The target is ribosomal protein S18-alanine N-acetyltransferase.

Target sequence: MGSVARGDIALPRRFMTAPLFAIRPTTADDVPAMASIEALAFSDPWPATSFHELLAHPFSRMATAVDDSGGIIGYCIMLQAADEAEIANIATAPGIRRRGVGARLLDDAIAAGTEAGVASMFLEVRESNAAARALYSSRGFVAVGRRRGYYRRPLEDALVLRRDVTAFE

Starting minibinder sequence: SLTELELFERKLREMFEEMKEVYREKGEEAAKEILYKWMPYDPEDGMFSMKVSPDITVYIAAGDMMIVVEEALEMIKEEEKQ

The two are predicted to dock like this:
């Protein structure tokens, strides 16, 4: 009586080697790849030095999506001030399609903000970006303002979207 | 990376041990439902996720995960035959 038989189940070999990706905290070693993704994703990209400065900033949260070979396939930058946060950037590498990486980076940022006590989250999006707007709407973001001529190349207004954490607690 | 994969493997073992316990008490269909307790699923992108540490989440295609779960259930059934 009392001894527990060893009942550990061996994990299937095939599955053990192939998660599609993981999301983890950004490290300084990620910055070159992030800067490359940024340059391809945005018409006015941040330089690499800005990413390094944000890594050192006490109220920034940076997350990196990494594939099964260790390649950087996306990132998200969130900046917190008091009980508010801004999602400053979400970007995915070229050639990453229909994997849901952008949506999962957004979900990760929302969860992290909730755990950190954020009450409201904000972001800007091009008015013409119907796909991004649909994603943000599906996560509880609603339009609360507009910034005229905010984006360049081409010139375009931004919608300001807000999500309240209490709506999804 | 090795860290994310190692953490995922440990969490999977914990999930499968609970599946085995539920299988004994309530049968195969209840054991399958343990998957959803451990791994949220989003039908829009077809992926399960698992938080493997406070700041690391892994994402798995649903088809791949279901193959692993079915294999684990077959191993549980075989073990329970004695």
């Amino acid at each position: 009586m009392g001894s527990v038989a060893r009942g550990d189940i061996a994990l299937p070999r095939r599955f053990m080697t192939a998660p599609l990706f993981a999301i983890r905290p950004t490290t300084a070693d990620d910055v070159p790849a992030m800067a490359s993704i940024e340059a391809l994703a945005f018409s006015d990209p941040w330089p690499a030095t800005s990413f390094h400065e944000l890594l050192a900033h006490p109220f920034s949260r940076m997350a990196t999506a990494v594939d099964d070979s260790g390649g950087i396939i996306g990132y998200c930058i969130m900046l917190q001030a008091a009980d508010e946060a801004e999602i400053a950037n979400i970007a995915t590498a070229p050639g990453i399609r229909r994997r849901g990486v952008g949506a999962r980076l957004l979900d990760d940022a929302i969860a992290a903000g909730t755990e950190a006590g954020v009450a409201s989250m904000f972001l800007e999006v091009r008015e013409s970006n119907a796909a991004a707007r649909a994603l943000y709407s599906s996560r509880g973001f609603v339009a609360v303002g507009r910034r005229r001529g905010y984006y360049r190349r081409p010139l375009e207004d931004a919608l300001v979207l807000r999500r309240d954490v209490t709506a999804f607690e | 990376s090795l860290t994310e994969l190692e953490l995922f493997e440990r969490k999977l073992r914990e999930m499968f041990e609970e599946m085995k316990e539920v299988y004994r008490e309530k049968g195969e269909e209840a054991a399958k439902e343990i998957l959803y307790k451990w791994m949220p699923y989003d039908p829009e992108d077809g992926m399960f996720s698992m938080k493997v540490s406070p700041d690391i989440t892994v994402y798995i295609a649903a088809g791949d995960m279901m193959i692993v779960v079915e294999e684990a259930l077959e191993m549980i059934k075989e073990e329970e035959k004695q």

All structures and binding effects here are computed estimates that await experimental confirmation.

## Round 1: Positions 16 and 59

Changing binder phenylalanine 16 to tyrosine and tyrosine 59 to alanine gives far worse predicted binding than the start. Originally, Phe16 rests on target Ile9, Leu11 and Pro12. Tyr59 lies against target Phe21, Ile23 and Arg104, its backbone hydrogen-bonded to that of Phe21. The variant cannot be placed reliably, and this round cannot separate the two effects.

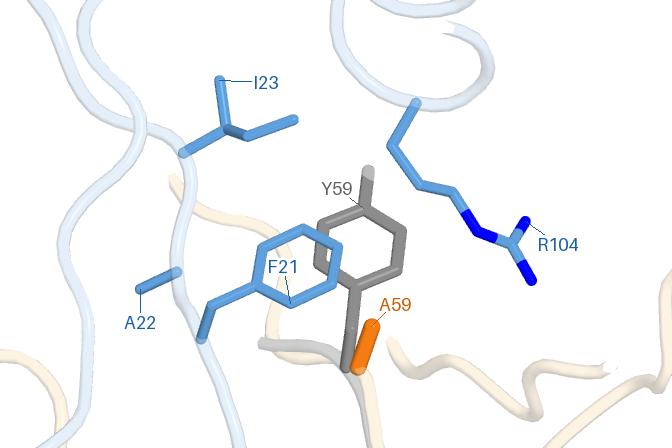
Tyrosine 59 to alanine, with the old side chain gray, the new one orange, and target Phe21, Ala22, Ile23 and Arg104 blue. Each close-up shows one of several predicted models, with close polar atoms joined by dashes; the discussion ignores those that don't recur across predictions.

## Round 2: Alanine at 59

With tyrosine 59 to alanine alone, predicted binding drops sharply. No dependable complex emerges. Alanine can still make backbone hydrogen bonds, so the likelier cost in this sequence is the ring's lost packing.

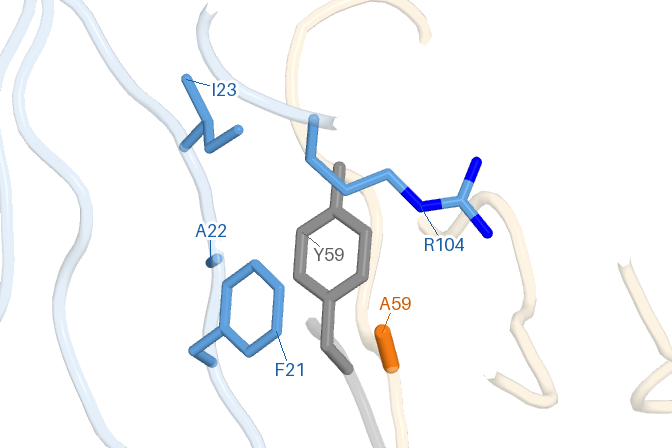
Tyrosine 59 to alanine, beside target Phe21, Ile23 and Arg104.

## Round 3: Glutamine at 59

The tyrosine 59 to glutamine variant greatly underperforms the start in modelled binding. A flexible amide may substitute poorly for the ring against target Phe21 and Ile23, but the binder's placement is too uncertain to tell.

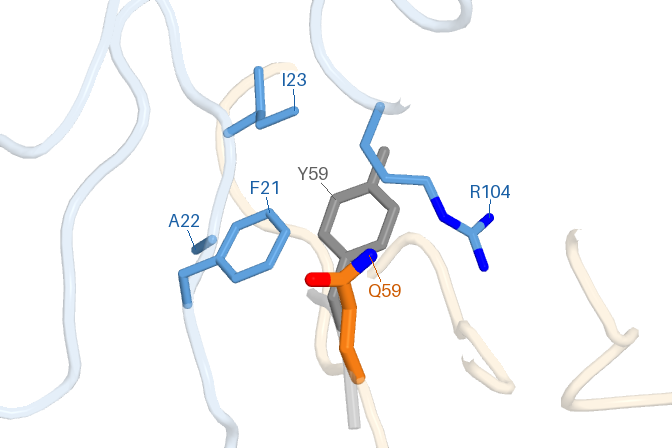
Tyrosine 59 to glutamine, overlaid on the earlier pose near target Phe21, Ile23 and Arg104.

## Round 4: Arginine at 59

For tyrosine 59 to arginine, the prediction is severely impaired binding. Positive charge near target Arg104 could be unfavorable, although there is no trustworthy structure to confirm it.

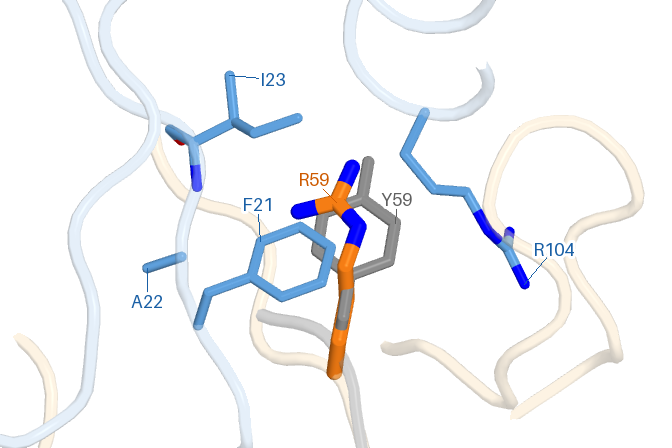
Tyrosine 59 to arginine, overlaid on the earlier pose near target Phe21, Ile23 and Arg104.

## Round 5: Positions 42 and 45

Next to the start, a variant changing aspartate 42 to glutamate and aspartate 45 to arginine is predicted to bind worse. In this binder loop, Asp42 touches target Arg104 while lying near the like-charged target Asp107, and Asp45 forms a salt bridge with Arg104. Afterwards, Glu42 has no consistent partner and Arg45 sits against Arg104. Repulsion between the arginines is a plausible cause, though either replacement may contribute.

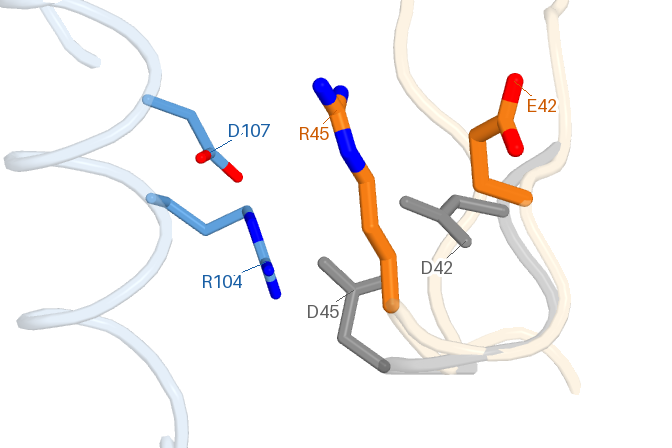
Aspartate 42 to glutamate and aspartate 45 to arginine near target Arg104 and Asp107, with the old binder overlaid on the new pose.

## Round 6: Isoleucine at 8

Given phenylalanine 8 to isoleucine, computed binding falls steeply. Phe8, in the binder's first helix, leans on target Phe15. A smaller, branched side chain probably cannot reproduce that aromatic contact, though the variant's position is unresolved. The start remains the best design so far.

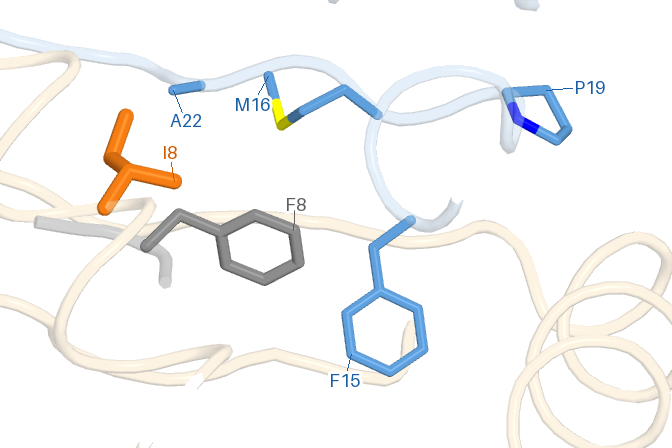
Phenylalanine 8 to isoleucine, near target Phe15, Met16, Pro19 and Ala22.

## Round 7: Glutamate at 67

The isoleucine 67 to glutamate variant far outperforms the start in predicted binding. Ile67, in the binder's third helix, touches target Arg14 but cannot complement its charge. Glutamate keeps the contact and adds a salt bridge, which likely explains the gain. This replacement is carried forward.

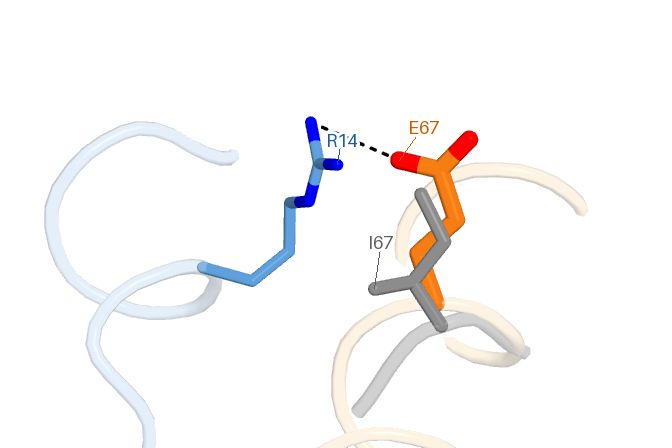
Isoleucine 67 to glutamate, beside target Arg14.

## Round 8: Alanine at 59, with Glu67

For tyrosine 59 to alanine in the Glu67 design, the prediction is improved binding. Ala59 loses target Ile23 but keeps the backbone hydrogen bond to Phe21 and contact with Phe21 and Arg104. Binder Asp42 takes over from Glu44 in pairing with target Arg139, and binder Asp64 reaches target Ala18.

The contrast with round 2 shows that a replacement's effect depends on the surrounding sequence. Perhaps Glu67 anchors the binder enough for it to settle without the ring. Ala59 is kept.

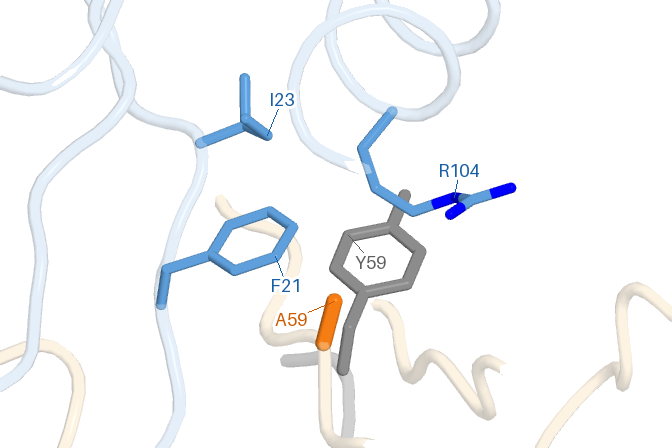
Tyrosine 59 to alanine, among target Phe21, Ile23 and Arg104.

## Round 9: Lysine at 13

Next to the best design so far, the arginine 13 to lysine variant is predicted to bind about equally well. Binder Arg13 hydrogen-bonds to the backbone of target Ile9 and touches Leu11. Lysine touches both and trades that bond for a salt bridge with target Asp8, apparently an even exchange. Arginine stays.

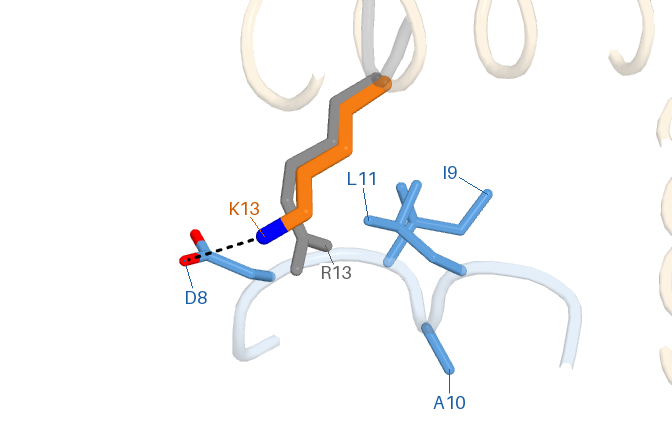
Arginine 13 to lysine, near target Asp8, Ile9, Ala10 and Leu11.

## Round 10: Tryptophan at 71

With glutamate 71 to tryptophan, modelled binding drops heavily. Binder Glu71 accepts hydrogen bonds from the backbone of target Arg13 and Arg14, which an indole ring cannot do in the same way. Trp71 instead covers target Ala10, Leu11, Pro12 and Phe15, while binder Leu5, Phe8 and Glu9 lose contact with Phe15. Its bulk seems to displace useful packing.

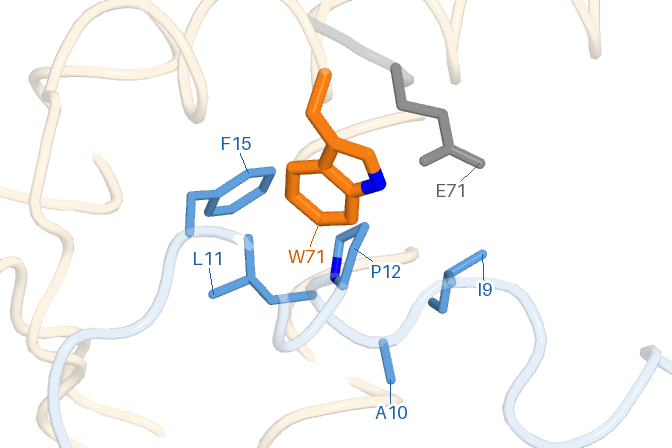
Glutamate 71 to tryptophan near target Ala10, Leu11, Pro12 and Phe15, with the old binder overlaid on the new pose.

## Round 11: Methionine at 67

The glutamate 67 to methionine variant falls far short of the best design so far in computed binding. Methionine still lies against target Arg14 but forms no salt bridge, suggesting that charge matters more here than contact alone.

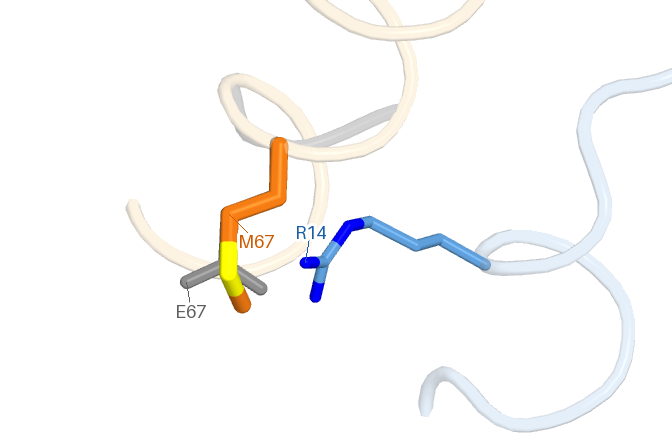
Glutamate 67 to methionine, beside target Arg14.

## Round 12: Glutamine at 45, phenylalanine at 75

For aspartate 45 to glutamine with methionine 75 to phenylalanine, the prediction is greatly impaired binding. Gln45 touches target Gly100 and Ala103 but lacks aspartate's salt bridge to Arg104. Met75 nestles against target Ala10 and Pro12, whereas Phe75 only grazes that loop. Either loss could be responsible.

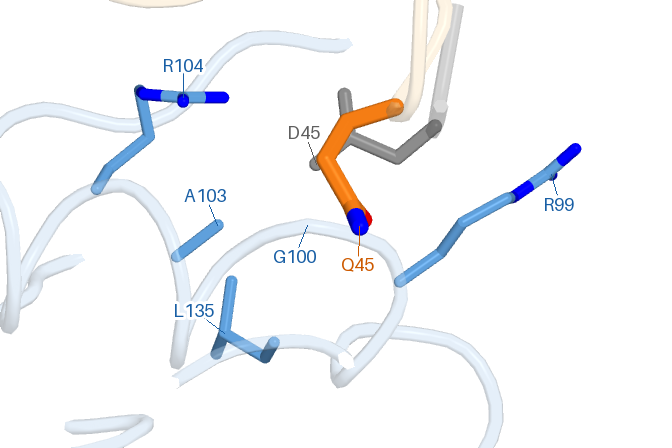
Aspartate 45 to glutamine, near target Arg99, Gly100, Ala103 and Arg104.

## Round 13: Isoleucine at 9

Compared with the best design so far, the glutamate 9 to isoleucine variant is expected to bind worse. Both side chains meet target Leu11 and Phe15, so the local contacts offer little explanation. Binder Phe16 loses touch with Leu11, possibly reflecting a shift in packing.

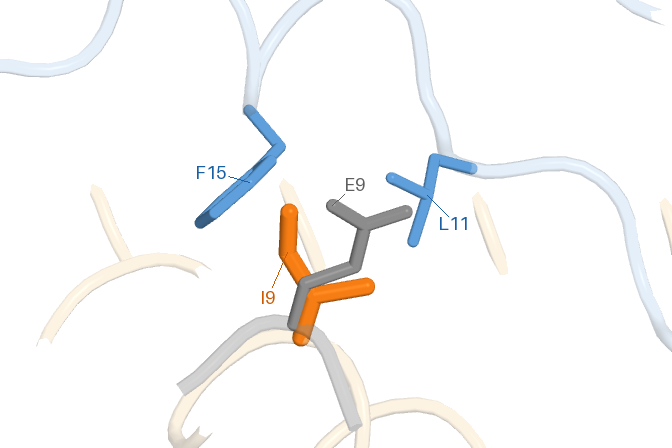
Glutamate 9 to isoleucine, beside target Leu11 and Phe15.

## Round 14: Asparagine at 67

Given glutamate 67 to asparagine, predicted binding declines. The shorter, neutral side chain hardly reaches target Arg14, and a new salt bridge from binder Lys51 to target Glu115 apparently does not fully repay the lost one.

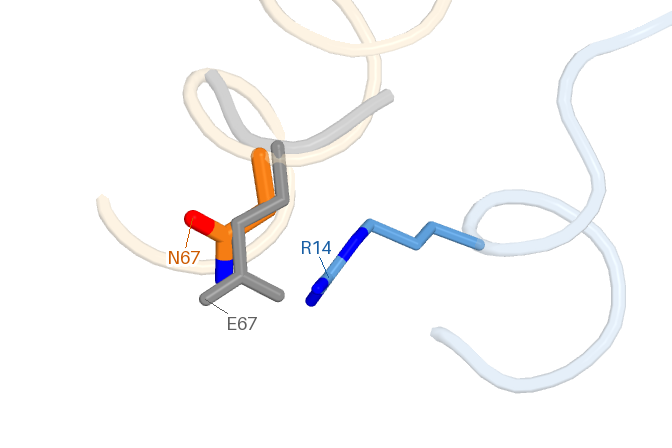
Glutamate 67 to asparagine, beside target Arg14.

## Round 15: Asparagine at 45, phenylalanine at 75

The variant combining aspartate 45 to asparagine and methionine 75 to phenylalanine trails the best design so far by a wide margin in modelled binding. Asn45 keeps contact with target Gly100 but gives up the Arg104 salt bridge, and Phe75 holds no lasting contact in place of methionine's. As in round 12, the effects cannot be separated. The design from round 8 stands.

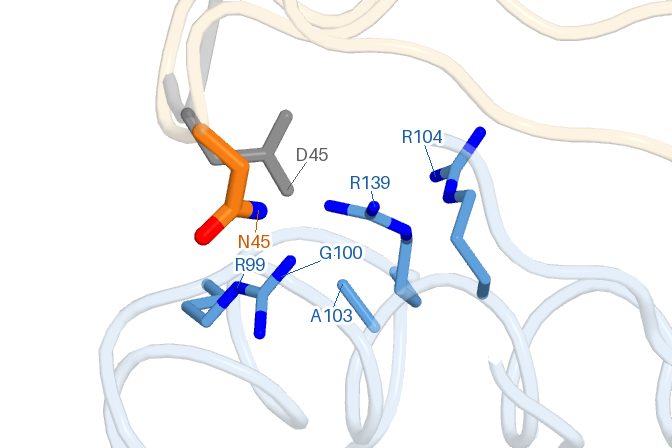
Aspartate 45 to asparagine, near target Gly100, Arg104 and Arg139.

## Round 16: Positions 5 and 72

For leucine 5 to arginine with alanine 72 to phenylalanine, the prediction is improved binding. Arg5 preserves leucine's contact with target Phe15 and reaches Leu20. It also hydrogen-bonds to the target backbone at Phe15 and Ala18 and forms a salt bridge with target Asp68. Where Ala72 merely brushes target Pro12, Phe72 sits against both Ile9 and Pro12.

These gains appear to outweigh the lost contacts of binder Val58 with target Leu20 and binder Asp64 with target Ala18. Both replacements are kept, and neither can be credited alone.

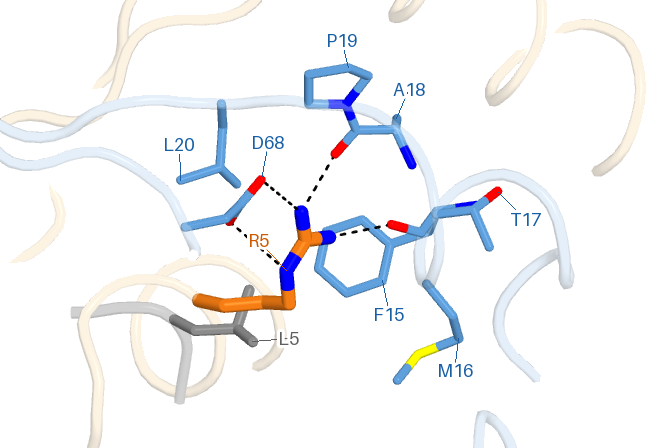
Leucine 5 to arginine, near target Phe15, Ala18, Leu20 and Asp68.

## What the target wants

The best design overall carries Arg5, Ala59, Glu67 and Phe72, and is predicted to bind far better than the start.

Final sequence: SLTERELFERKLREMFEEMKEVYREKGEEAAKEILYKWMPYDPEDGMFSMKVSPDITVAIAAGDMMEVVEEFLEMIKEEEKQ

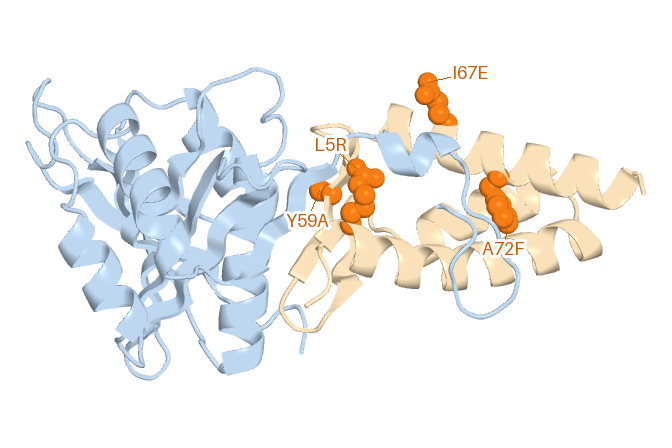
The final complex, with the target pale blue, the binder pale orange, and side chains that differ from the start as orange spheres.

The predictions favor acidic side chains facing the target's arginines. The clearest case is binder Glu67 opposite Arg14, where isoleucine, methionine and asparagine all fare worse. Binder Glu71 engages the neighboring target backbone. Binder Asp42 and Asp45 serve the target's Arg104 and Arg139 patch, although they are tested only in paired replacements.

They also favor nonpolar packing on target Phe15 and the loop from Ile9 to Pro12, supplied by binder Phe8, Leu12, Phe16, Val68 and Met75. Arginine at 5 and phenylalanine at 72 help as a pair. Binder Thr57 and Ala59 pair through their backbones with target Ile23 and Phe21, and alanine is preferred to tyrosine at 59 only in the design carrying Glu67.

Finally, the predictions argue against isoleucine at binder positions 8 or 9, a bulky tryptophan at 71, a neutral side chain at 67 and, more tentatively, phenylalanine at 75 or loss of the negative charge at 45.